Mutating a nanobody against an Oceanospirillaceae ABM domain-containing protein

The target, an ABM domain-containing protein from Oceanospirillaceae: MTDSHLSNTSFLWVSAGLTVPEDKNPQTASEELAKLRLATIEEVGCFQFEVKPHNDNPRKFTLWEKWTDQEALTQHFQEPHTLHYLSLELTQVDYIEKLGDTL

The starting nanobody, numbered sequentially rather than by an antibody scheme: QVQLQESGGGLVQAGGSLRLSCAASGSTSRLKIRGWYRQAPGKQRELVAVIRKTSTKYADSVKGRFTISRDNAKNTVYLQMDSLRPEDTAVYYCNALDAEVNIKMYWGQGTQVTVSS

Structure prediction before any mutation:
Amino acid sequence: MTDSHLSNTSFLWVSAGLTVPEDKNPQTASEELAKLRLATIEEVGCFQFEVKPHNDNPRKFTLWEKWTDQEALTQHFQEPHTLHYLSLELTQVDYIEKLGDTL
Amino acid sequence: QVQLQESGGGLVQAGGSLRLSCAASGSTSRLKIRGWYRQAPGKQRELVAVIRKTSTKYADSVKGRFTISRDNAKNTVYLQMDSLRPEDTAVYYCNALDAEVNIKMYWGQGTQVTVSS
Repeated sequence: MTDSHLSNTSFLWVSAGLTVPEDKNPQTASEELAKLRLATIEEVGCFQFEVKPHNDNPRKFTLWEKWTDQEALTQHFQEPHTLHYLSLELTQVDYIEKLGDTL
Repeated sequence: QVQLQESGGGLVQAGGSLRLSCAASGSTSRLKIRGWYRQAPGKQRELVAVIRKTSTKYADSVKGRFTISRDNAKNTVYLQMDSLRPEDTAVYYCNALDAEVNIKMYWGQGTQVTVSS
């Protein structure tokens, strides 16, 4: 018998690109992003929060995220750890793509 | 664009109260997360309070003493600061976050709060 919980797979997927501005230190951004990741994966509505540095550009990061729904993502932007990170102004958002489940 | 203007800062004795205001103007419809931060000399800017709809969160150091609220008709957010302590001395900044399209924070100019012993 298959697990019936798998029949409800309407998740919110997010892909985002970040760039460290020229007047900011990319090593500092990397360290603070790692802290953000560790705090974010503890959020109830977070299934995945990965921060991937680009191989050919130390100033760029790609985020791969999976959330229960839009409300979970909205809650994430009210969390003290998220607000703290954003207030450091270490990265600018290049893009955010809100995506549906895998085909 | 978005403009934020703080008012209400000043000098107050310890144990006193102040109410800060932050009026927002411009393209504000996506600015649903509003907040207050502060920065004391030589320290990092830190979150004081944040509000979205009726949900509020506070820094541990101000819980029970500060209250964030908003007036949607005036597009204004307030910080009521009671039982002020010298440690609350800082420049206070209002903030608005667009978390829907651009993930961008907007900042006011800051208002000085000085709490004397």

All structures and effects described here were computed, and none was measured by experiment.

1. K57G+L97P+I103V in the binder was expected to lower affinity sharply relative to the starting design. Originally, Lys57 in CDR2 had rested against the target's Gln78, while Leu97 and Ile103 in CDR3 both met its Phe77 and Leu86, with Ile103 also reaching Val93. The mutant could not be placed reliably on the target. Less hydrophobic contact or a proline-constrained loop could have been responsible, but no single mutation could be blamed.

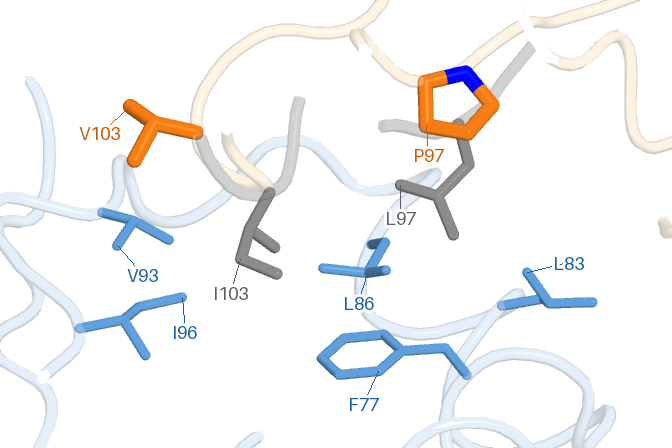
I103V and L97P laid onto the earlier pose, with old side chains in gray, new ones in orange and target residues, including Phe77, Leu86 and Val93, in blue. The close-ups each come from a single predicted structure, whose polar contacts are dashed; only those that persist from model to model count as bonds in the text.

2. As a result of L97H, predicted affinity fell steeply. The binder's Leu97 had lain against the target's Phe77 and Leu86, and with histidine no dependable binding mode emerged. A polar ring was probably a poor match for those two hydrophobic side chains.

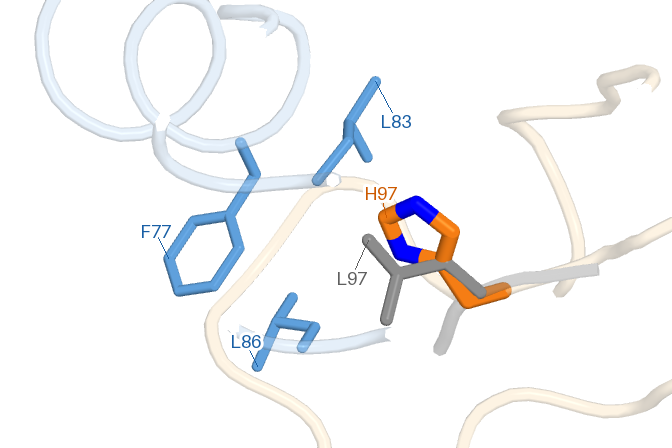
L97H beside the target's Phe77, Leu83 and Leu86.

3. The computed verdict on S55N+N102F+I103T was greatly reduced binding. Ser55 and Asn102 had only grazed the target's Gln78 and Val93, respectively, whereas Ile103 had been well engaged. With the mutant's position uncertain, I suspected the threonine hydroxyl among hydrophobic neighbors, though this was not tested alone.

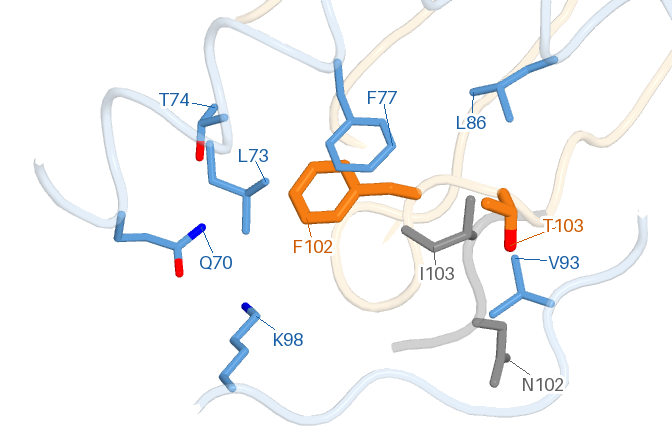
N102F and I103T laid onto the earlier pose, near the target's Leu73, Phe77, Leu86 and Val93.

4. In silico, R52W+S55M+E100A lowered affinity markedly. Arg52 in CDR2 had leaned on the target's Thr74 and Gln78, while Ser55 and Glu100 had merely brushed its Gln78 and Lys98. No convincing complex was obtained, so the effect of the bulky tryptophan could not be separated from the other two.

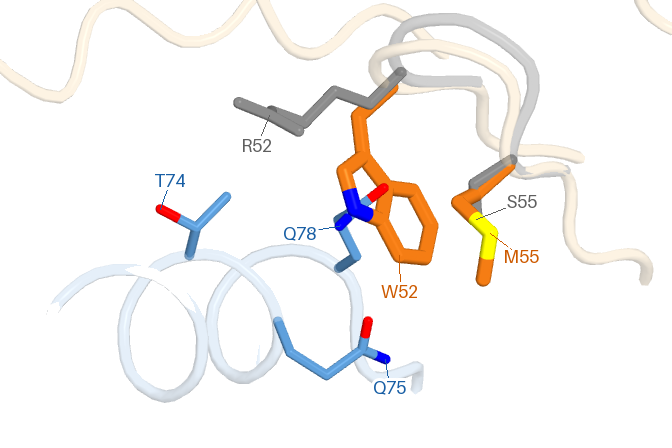
R52W and S55M laid onto the earlier pose, by the target's Thr74, Gln75 and Gln78.

5. L97Q was expected to weaken binding severely, and it too left the nanobody without a well-defined position. Glutamine is close to leucine in size, which suggested that the target's Phe77 and Leu86 needed a nonpolar partner here and that filling the space was not enough.

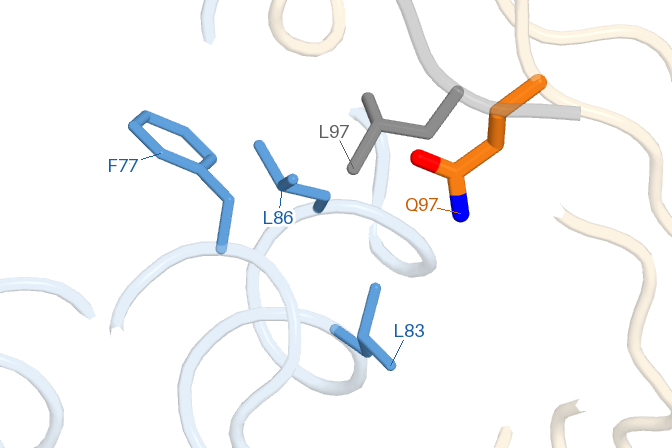
L97Q with the target's Phe77, Leu83 and Leu86.

6. With I103D, predicted affinity dropped heavily. Ile103 had contacted the target's Phe77, Leu86 and Val93, but the mutant yielded no trustworthy arrangement. Aspartate offers little hydrocarbon, and its negative charge would probably have been costly to bury against that patch.

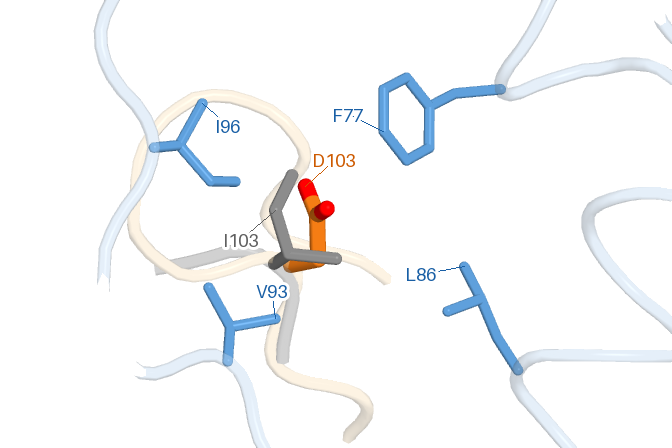
I103D among the target's Phe77, Leu86, Val93 and Ile96.

7. The computed verdict on R52Y was greatly improved binding, and this mutant replaced the starting design as the running best. Tyr52 met the same target residues as arginine had, Thr74 and Gln78, so the partners alone did not explain the gain. A flat, uncharged ring may have settled against that helix better than a flexible, charged chain.

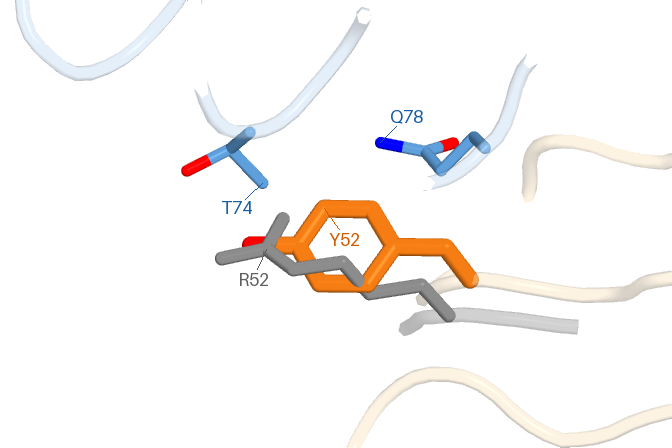
R52Y next to the target's Thr74 and Gln78.

8. In silico, K57W+A99P+V101G raised affinity, and all three mutations were carried forward. Position 57 exchanged the target's Gln78 for Pro80, whose ring is a natural partner for tryptophan. Position 99 moved from Phe77 to Thr74, and position 101 still only skimmed Ile96. The binder's Glu100 gained a contact with Gln70 and a backbone hydrogen bond to Lys98, and its Tyr37 gained a hydrogen bond to the backbone of Leu83. Meanwhile, the binder's Leu97 lost both its partners and Ile103 lost Val93. CDR3 seemed to have resettled, but the credit belonged to the set.

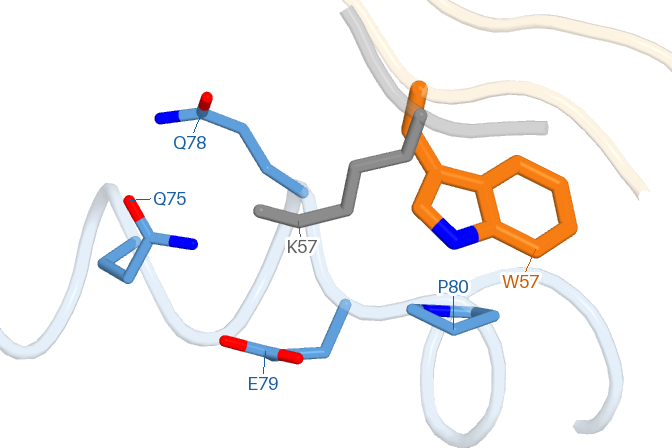
K57W near the target's Gln75, Gln78, Glu79 and Pro80.

9. G101E was expected to lower affinity relative to the running best. Gly101 had lightly touched the target's Ile96, whereas glutamate found no steady partner. The binder's Pro99 slid from Thr74 to Phe77, and its Glu100 lost both Gln70 and the hydrogen bond to Lys98. Glycine may have allowed a loop shape that positioned those neighbors.

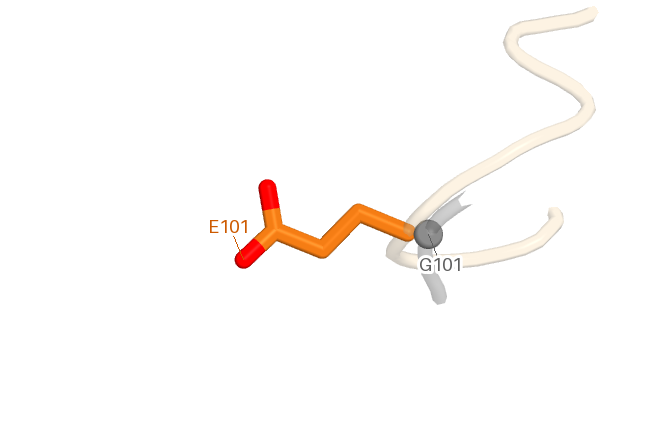
G101E, with no target residue near enough to be drawn.

10. As a result of I103R, predicted affinity increased, making this mutant the running best. Ile103 had by then been contacting the target's Phe77, Leu86 and Ile96. Arginine kept Phe77 and Ile96, traded Leu86 for Val93 and formed a salt bridge with Glu65. The binder's Leu97 also recovered Phe77 and Leu86. Arginine's long stem apparently served the hydrophobic patch while its positive tip reached an acid, neither of which aspartate could have done.

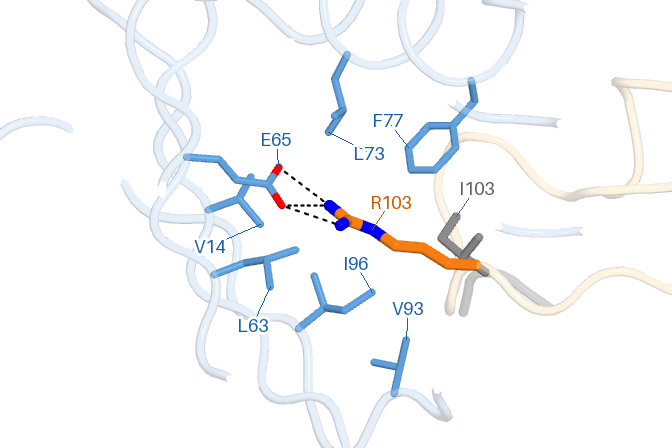
I103R with the target's Glu65, Phe77, Val93 and Ile96 among its surroundings.

11. The computed verdict on M105S was much weaker binding. Met105 in CDR3 had spanned the target's Leu83, Leu86 and Ser87, while serine only grazed Leu86. The hydrogen bond from framework Trp107 to the target's Glu89 also disappeared. Serine was probably too short and polar to cover this helical face.

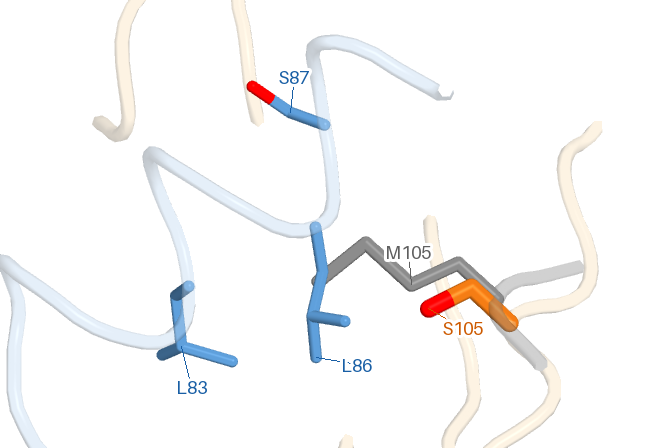
M105S facing the target's Leu83, Leu86 and Ser87.

12. In silico, W57K+R103V+M105F cut affinity substantially. The restored Lys57 gave up the target's Pro80 for glancing contacts with Gln75, Gln78 and Glu79. Val103 retained Phe77 and Ile96 but lost Val93 and the Glu65 salt bridge. Phe105 held both leucines but not Ser87, and the binder's Leu97 lost Leu86. These losses could not be weighed separately.

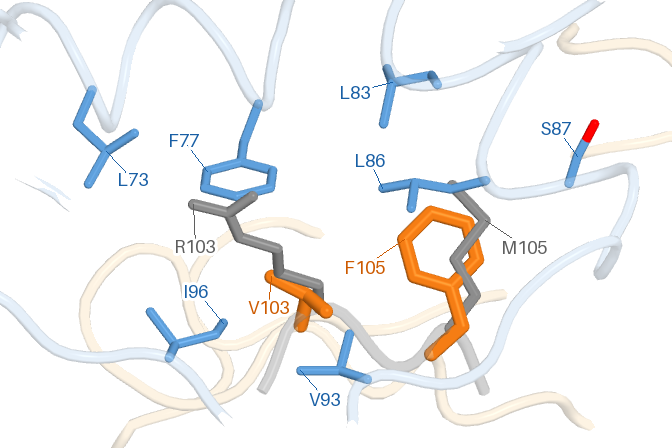
R103V and M105F near the target's Phe77, Leu83, Leu86 and Ile96.

13. P99I was expected to lower affinity. Isoleucine kept proline's contact with the target's Thr74 and added Phe77, but the binder's Glu100 came away from Gln70. Proline's restraint on the CDR3 backbone may have been worth more than the extra hydrophobic contact.

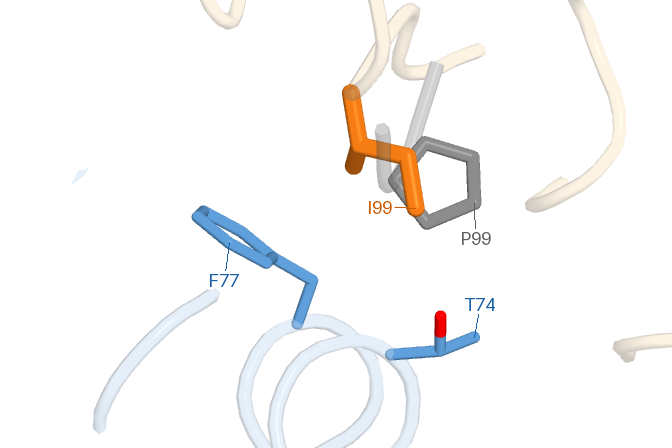
P99I beside the target's Thr74 and Phe77.

14. Following Y52K, predicted affinity decreased sharply. Lysine kept the target's Gln78 but lost Thr74, which the binder's Glu100 picked up. The binder's Ile33 in CDR1 lost Phe77, and its Leu97 lost Phe77 and Leu86. As with arginine, a flexible cation seemed inferior to tyrosine, whose ring may have helped seat the neighboring loops.

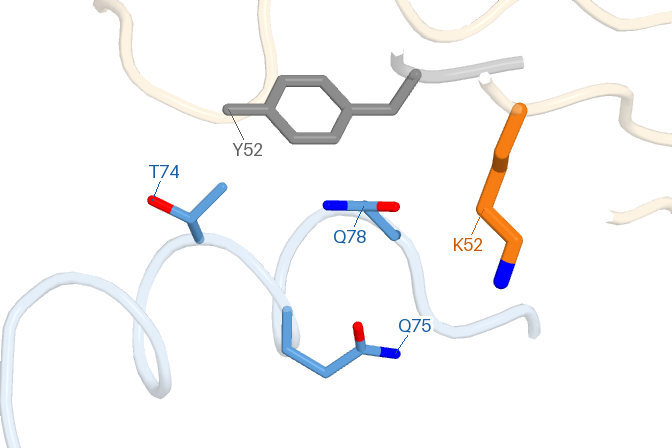
Y52K by the target's Thr74, Gln75 and Gln78.

15. The computed verdict on Y52P was strongly reduced binding. Proline likewise held the target's Gln78 without Thr74, and the hydrogen bond from the binder's Trp107 to Glu89 was lost. It probably lacked tyrosine's reach and may also have distorted CDR2.

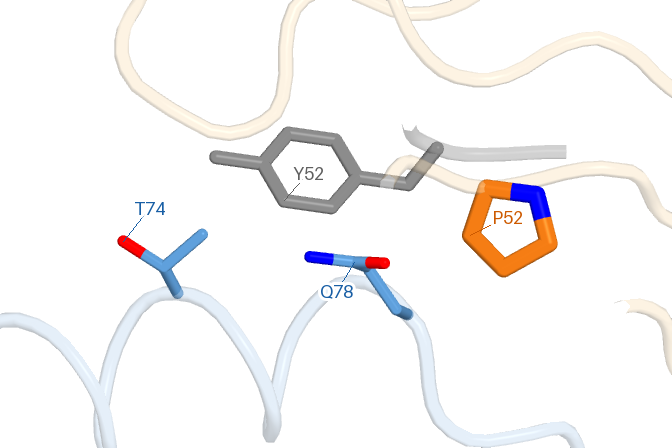
Y52P with the target's Thr74 and Gln78.

16. In silico, I33V left affinity about the same, and the running best was retained. The binder's Ile33 had sat against the target's Phe77 and Gln78, whereas valine made only faint contact with these and Leu83. Close contact here apparently contributed little.

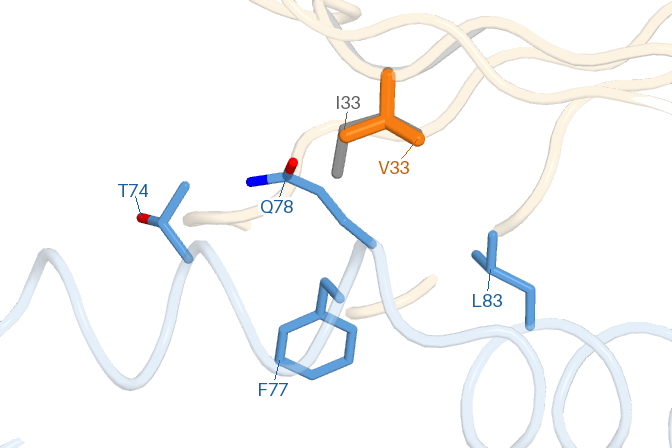
I33V near the target's Phe77, Gln78 and Leu83.

The best design overall was mutant 10, carrying R52Y+K57W+A99P+V101G+I103R. It had a confidently modelled interface and was predicted to bind far better than the start.

Its sequence: QVQLQESGGGLVQAGGSLRLSCAASGSTSRLKIRGWYRQAPGKQRELVAVIYKTSTWYADSVKGRFTISRDNAKNTVYLQMDSLRPEDTAVYYCNALDPEGNRKMYWGQGTQVTVSS

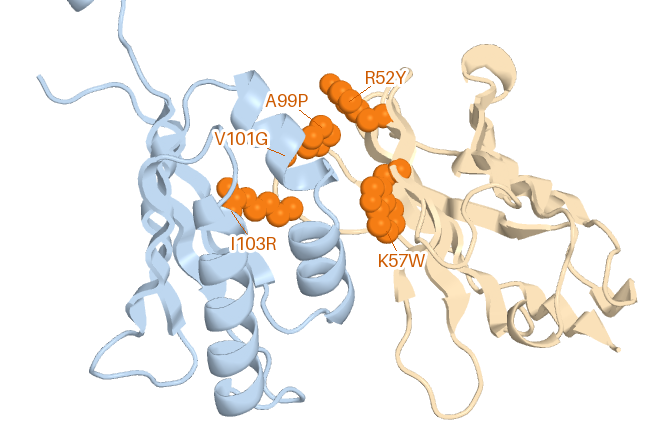
The whole final complex, with the target in pale blue, the binder in pale orange and the side chains that differ from the start as orange spheres.

For this target, the predictions favored nonpolar cover over the helical surface formed by Phe77, Leu83 and Leu86. The binder's Leu97 and Met105 supplied much of it, alongside Leu47 and Val50, while its Tyr37 and Trp107 met Ser87 and Trp107 hydrogen-bonded to Glu89. At binder position 52 they favored tyrosine, spanning the target's Thr74 and Gln78. At 103 they favored arginine, long enough to cross the target's hydrophobic patch and pair with Glu65. Trp57 against the target's Pro80 was part of a favorable set but was never isolated. Pro99 and Gly101 each outdid a later replacement, probably by shaping CDR3, and position 33 tolerated valine. The predictions argued against polar residues at 97, a small polar one at 105, acids at 101 or 103, isoleucine at 99, and arginine, lysine or proline at 52.